# A minibinder against the G domain of Coxiella burnetii MnmE

The starting design was a 78-residue minibinder that laid its first helix along the TrmE-type G domain of MnmE, a tRNA modification GTPase from Coxiella burnetii. All structures and binding outcomes described here were computed, not measured.

Target sequence: GITVVIAGEPNVGKSSLLNLLSGQETAIVTDIAGTTRDIIRESIHIDGLPIHVVDTAGLRLTEDVVEKEGVRRTQKAVQQADLLLLMIDASKPTEDFKKIIAQWFSENDNKIPTLIVENKIDLIGEAPRKENKEYPHIKLSVKTRAGVELLKNHLKNTAG

Starting binder sequence: QRRVYRMSSLELELRLIAMAIAARRLRRRGRSAEDFDIRDFLARRGFPADDFSVVADDGTVFDADGLNRFVRRNFFPQ

Computed backbone of the complex, before any changes:
Amino acid sequence: GITVVIAGEPNVGKSSLLNLLSGQETAIVTDIAGTTRDIIRESIHIDGLPIHVVDTAGLRLTEDVVEKEGVRRTQKAVQQADLLLLMIDASKPTEDFKKIIAQWFSENDNKIPTLIVENKIDLIGEAPRKENKEYPHIKLSVKTRAGVELLKNHLKNTAG
Amino acid sequence: QRRVYRMSSLELELRLIAMAIAARRLRRRGRSAEDFDIRDFLARRGFPADDFSVVADDGTVFDADGLNRFVRRNFFPQ
Repeated sequence: GITVVIAGEPNVGKSSLLNLLSGQETAIVTDIAGTTRDIIRESIHIDGLPIHVVDTAGLRLTEDVVEKEGVRRTQKAVQQADLLLLMIDASKPTEDFKKIIAQWFSENDNKIPTLIVENKIDLIGEAPRKENKEYPHIKLSVKTRAGVELLKNHLKNTAG
Repeated sequence: QRRVYRMSSLELELRLIAMAIAARRLRRRGRSAEDFDIRDFLARRGFPADDFSVVADDGTVFDADGLNRFVRRNFFPQ
């Protein structure tokens, strides 16, 4: 299987996407600041292919001892990452992320395959689609499930 | 004067992921936490500063030594 690290602003739909992709609810959700959207997953299976997905919100410093195990799993999973999935809100301009990715992840010693997922296309009336710009882009809506199969196929192809 | 790098929480998140991957590379080569230096890492990416702070819009703050300790402690497990 492969390990996918998901990054994105709070409320961009990361936990909803992970729950949708999972055929079996394994998400851990906490109600502590900086952790209420944290999801730690051991595996999601897509056509029998195990995919380990990690939300990176747990990388931040925290004073809460209860969160130590979630932090350890996140740290371990990020270090095994095979794909960076950057989730953005399609209804908002977010072009600054391309500059950050180019500066921090394109160098030979720090390169990682990157996928941009533009969620909430239902809010702007766009059809789901996959585009290959500087990075692969998948336009989808977690709310309506439009485009989720494009994402599943991309994840299977990255693994394979 | 100390340089202040202001950024969104997403920008900080992406940069922390990049540091975790750099730590992974060091670990896979048998290197330890002491081989990671935040100032060297940042200088290679065009952000040279001996003394700096990072301030994110979610209230997260690091100074240079604090960020270095954070990476060494969290991305080089014992």

On binder helix 1, L10, L14, I17 and I21 met a largely hydrophobic target surface that included V5, A7, L84, F105 and I112. Helix 2 gathered around target W104, while strand 3 and helix 3 covered target L61.

## Helix 1 and the loop leading into it

Trial 1 made A18M. Binder A18 lay against target W104 and F105, with a backbone hydrogen bond to target N110. In this variant, the binder's predicted hold was about the same, so the starting design remained the baseline. M18 touched target W104 and N108 in a shifted pose, suggesting that the binder moved to accommodate the longer side chain.

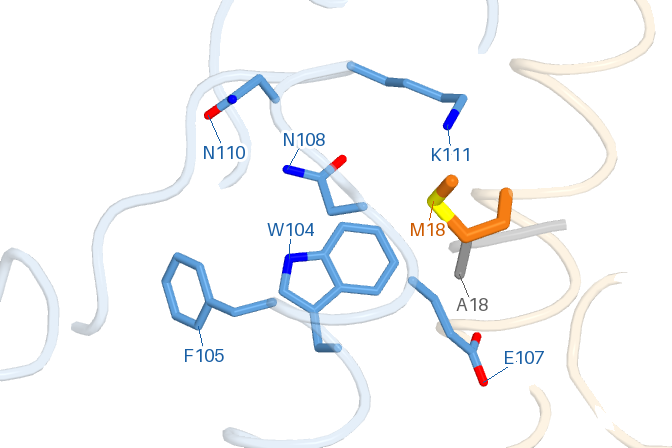
A18M, with the old side chain in gray, the new one in orange, and target residues including W104, F105 and N108 in blue. Each close-up shows one of several predicted models, with close polar atoms joined by dashes; the description keeps to bonds found in a majority of the models.

Trial 2 combined that mutation with another, as A18M/R24M. Binder R24 had rested on target Q79 and hydrogen-bonded to the target backbone at Q79 and A81. Taken together, the mutations were predicted to disfavor binding strongly, and were dropped. The binder could not be placed reliably. Methionine cannot donate arginine's hydrogen bonds, a plausible cause given that A18M alone was tolerated, although R24M was never tested separately.

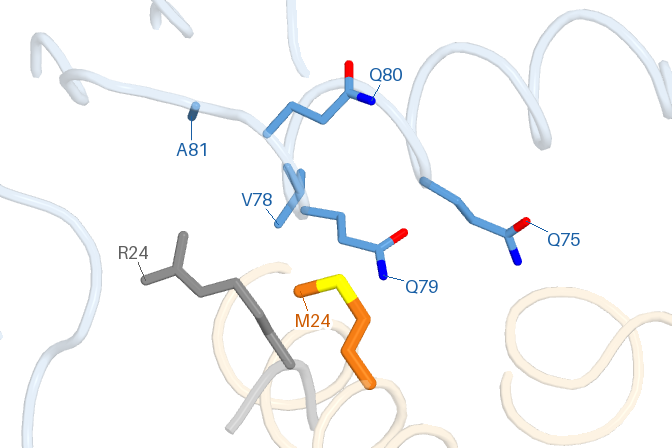
R24M beside target V78, Q79 and A81.

Trial 3 tested A22T, where the binder's alanine had a backbone hydrogen bond with target N110. The variant showed essentially unchanged binding in the prediction and was not kept. T22 also hydrogen-bonded to target N110, so it probably just exchanged one polar contact for a similar one.

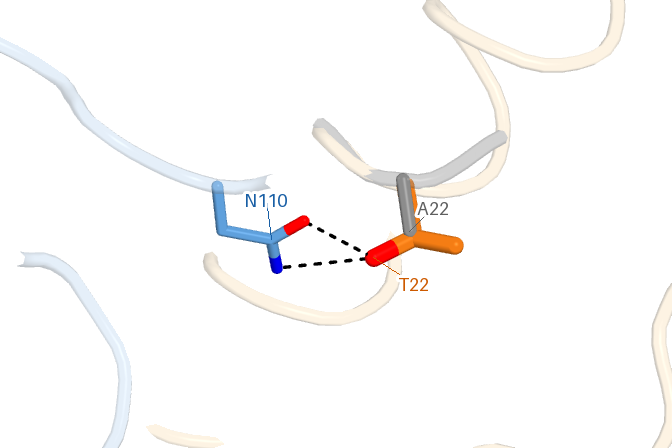
A22T beside target N110.

Trial 4 introduced S8W in the loop before helix 1, where the serine only grazed target E9. It left the design a weaker predicted binder and was discarded. No reliable pose emerged, so contacts could not explain the loss, though the bulky indole may have been hard to fit there.

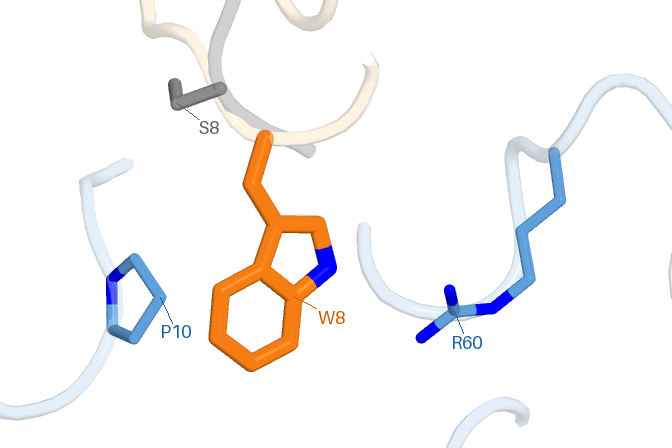
S8W near target P10 and R60, with the old binder superimposed on the new pose.

Trial 5 made E13Q/I21L. Binder E13 touched target A7 and hydrogen-bonded to target T56, close to the negative charge of target D55. Binder I21 sat against target F105, N110 and I112. In this binder, the pair greatly boosted predicted binding and became the baseline.

Q13 kept the bond to target T56 and added one to the backbone of target G8, while L21 had the same partners as the isoleucine. Replacing a carboxylate with a neutral amide likely relieved repulsion and supplied a hydrogen-bond donor. Leucine may also have fitted better, and neither mutation was isolated.

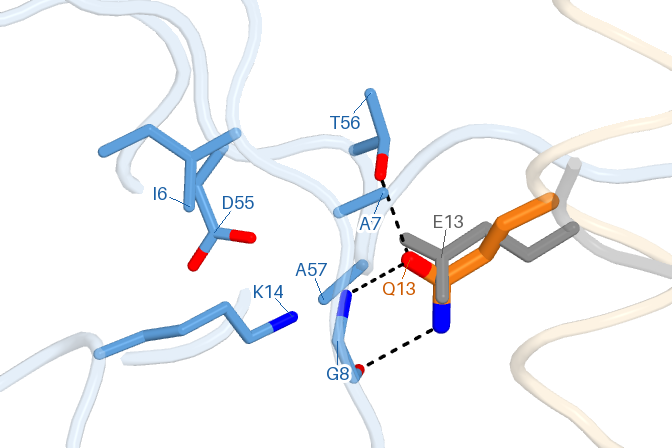
E13Q among target G8, D55 and T56.

Trial 6 altered the new baseline by Q13W, removing the amide that bonded to target G8 and T56. The binder's modelled grip was thereby loosened severely, and Q13 stayed. The complex could not be modelled with confidence. Tryptophan was probably too large for this site and unable to reproduce glutamine's hydrogen bonds.

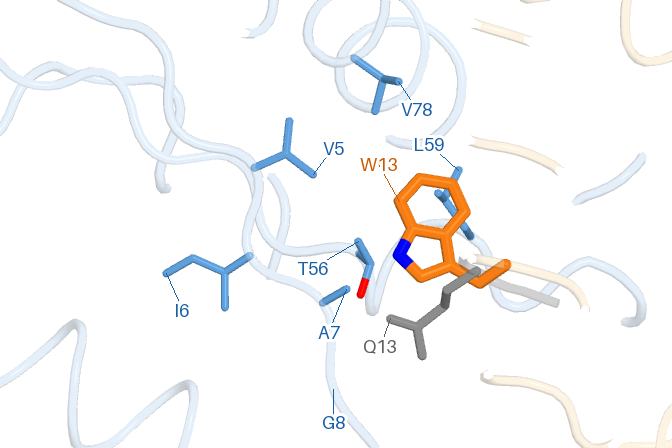
Q13W among target A7, G8, T56 and L59.

## Around target I100, W104 and the L61 loop

Trial 7 made E11H/F62Y. Binder E11 leaned on target I100, and binder F62, in strand 3, lay along target L61, T62 and E63. In this variant, the predicted hold was probably weaker, and the baseline stood. H11 gained a hydrogen bond to target E95, and Y62 bonded to target E63 and the backbone of target T62. However, binder L14 lost target I100 and binder I17 lost target V78. New polar bonds, which compete with water, may not have repaid that lost packing.

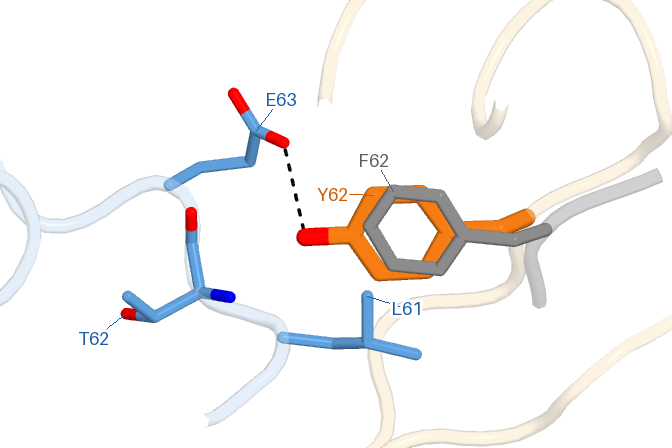
F62Y beside target L61, T62 and E63.

Trial 8 tested L42M in helix 2, where the leucine pressed against target W104. Taken on its own, the mutation appeared binding-neutral in the prediction and was not retained. M42 met the same tryptophan, suggesting that either medium-sized hydrophobic side chain could cover the ring.

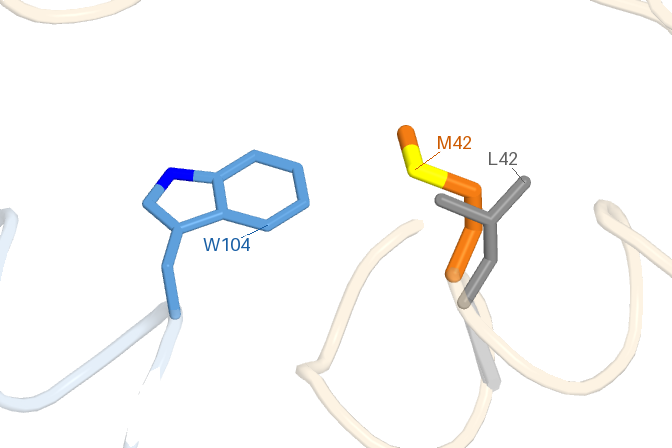
L42M beside target W104.

## The hydrophobic face of helix 1

Trial 9 made L14W/R15L. Binder L14 contacted target L84, I100 and F105, and binder R15 lay on target W104. The variant showed sharply reduced predicted binding and was rejected. L15 still met target W104, and W14 reached target A7, L86, F97, I100, W104 and F105. Yet the pose shifted, and binder L10 lost target A7, G8 and L86. The indole may have levered the helix out of position, although the loss of arginine could also have mattered.

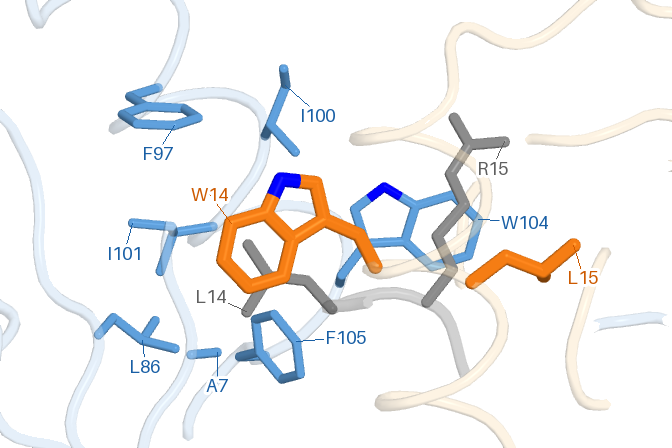
L14W/R15L among target L86, F97, I100, W104 and F105.

Trial 10 introduced I17F, where the isoleucine touched target V5, T56, V78 and F105. It left the design a stronger predicted binder and joined E13Q/I21L in the baseline. F17 kept target V5, V78 and F105 and extended to target L59, A81, L84 and I112. The ring likely filled a hydrophobic pocket that isoleucine had only partly occupied.

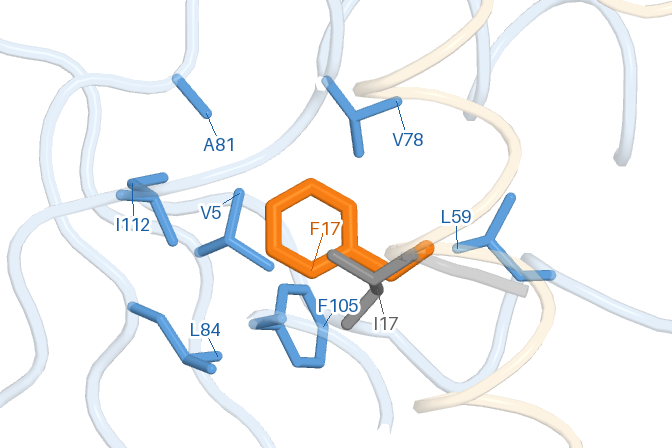
I17F among target V5, V78, L84, F105 and I112.

## The rim of the interface

Trial 11 made F70R in helix 3, where the phenylalanine covered target L61. In this binder, the mutation reduced predicted binding and was dropped. R70 still touched target L61 and formed a salt bridge with target E63, but binder L12 lost its contact with target L61. A salt bridge that was probably exposed to water seemed a poor substitute for an aromatic ring against leucine.

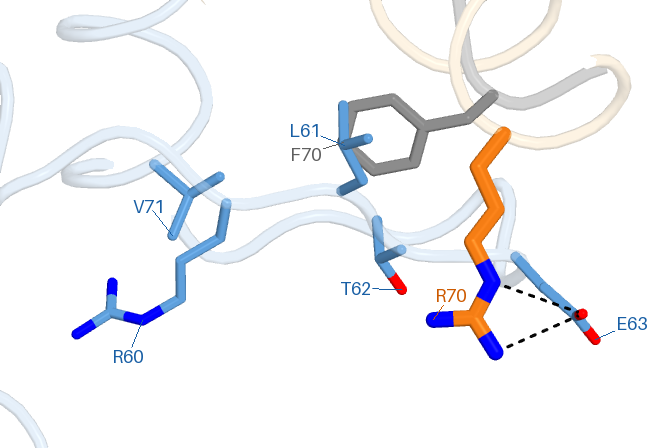
F70R beside target R60, L61 and E63.

Trial 12 altered the binder by A22T/F62Y. Binder A22 only brushed target D109 and N110, while binder F62 spanned target L61, T62 and E63. The computed grip stayed about as it was, and neither mutation was kept. T22 hydrogen-bonded to target D109 and N110, whereas Y62 touched only target L61. The tyrosine's hydrogen bonds from trial 7 did not recur, suggesting that they were not dependable.

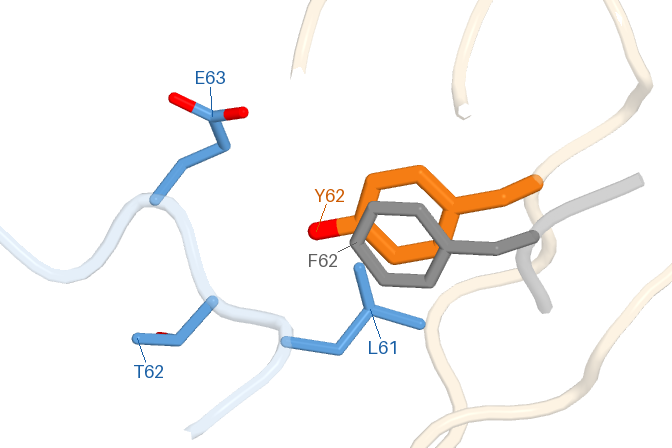
F62Y, from the A22T/F62Y variant, with target L61, T62 and E63.

Trial 13 tested E11F, where the glutamate rested on target I100. In this variant, the predicted hold was effectively unchanged, and E11 stayed. F11 contacted target E95, F97 and I100, while binder L10 lost target F97. The ring may have redistributed packing more than it added any.

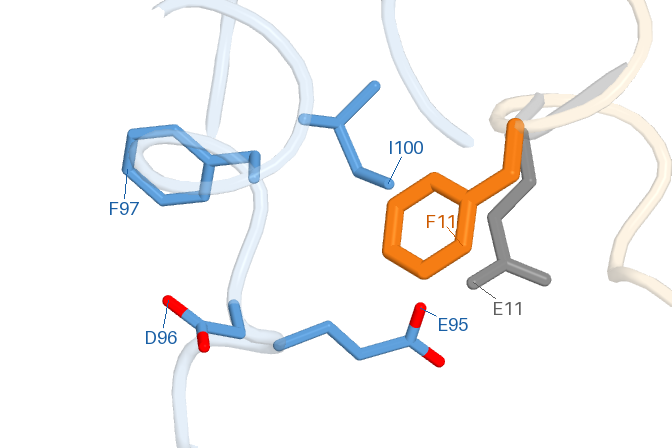
E11F beside target E95, F97 and I100.

Trial 14 made M7F in the loop before helix 1, where the methionine had no lasting contact with the target. Taken on its own, M7F was predicted to favor binding and entered the baseline. F7 made no consistent target contact either, but binder L14 gained target F97 and binder R15 gained target I100. Direct contacts did not explain the gain, though the ring may have influenced how helix 1 sat.

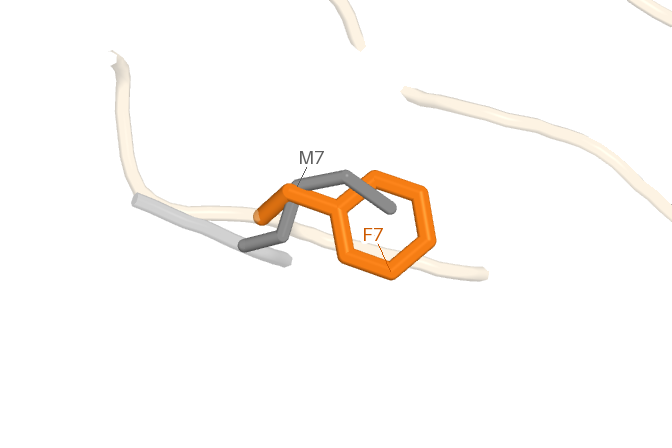
M7F, with no target residue near enough to be drawn.

## What the target wants from a binder

The best design overall carried M7F/E13Q/I17F/I21L. It had a confidently modelled interface and was predicted to bind far better than the start.

Final binder sequence: QRRVYRFSSLELQLRLFAMALAARRLRRRGRSAEDFDIRDFLARRGFPADDFSVVADDGTVFDADGLNRFVRRNFFPQ

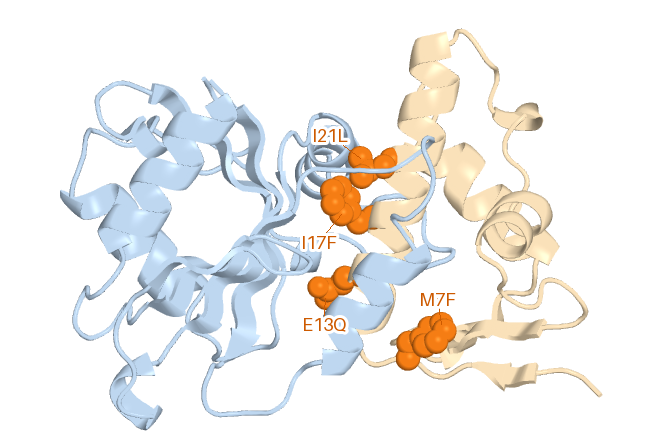
The whole final complex, with the target in pale blue, the binder in pale orange, and side chains that differ from the start as orange spheres.

The predictions favored a hydrophobic face on binder helix 1, sized position by position: phenylalanine at 17 for the pocket around target V78 and F105, with leucines at 10, 14 and 21. Beside that face, the favored designs had neutral glutamine at binder position 13, near target D55, and arginine at 24 to bond with the target backbone. Binder F41, L42 and F47 covered target W104, and binder F62 and F70 covered target L61. Phenylalanine was also preferred at binder position 7, apparently indirectly.

The predictions argued against tryptophan at binder positions 8 and 13, arginine at 70, the pairs L14W/R15L and A18M/R24M, and probably E11H/F62Y. Extra polar contacts at the rim brought no predicted gain, and variants that acquired them while losing hydrophobic packing tended to fare worse.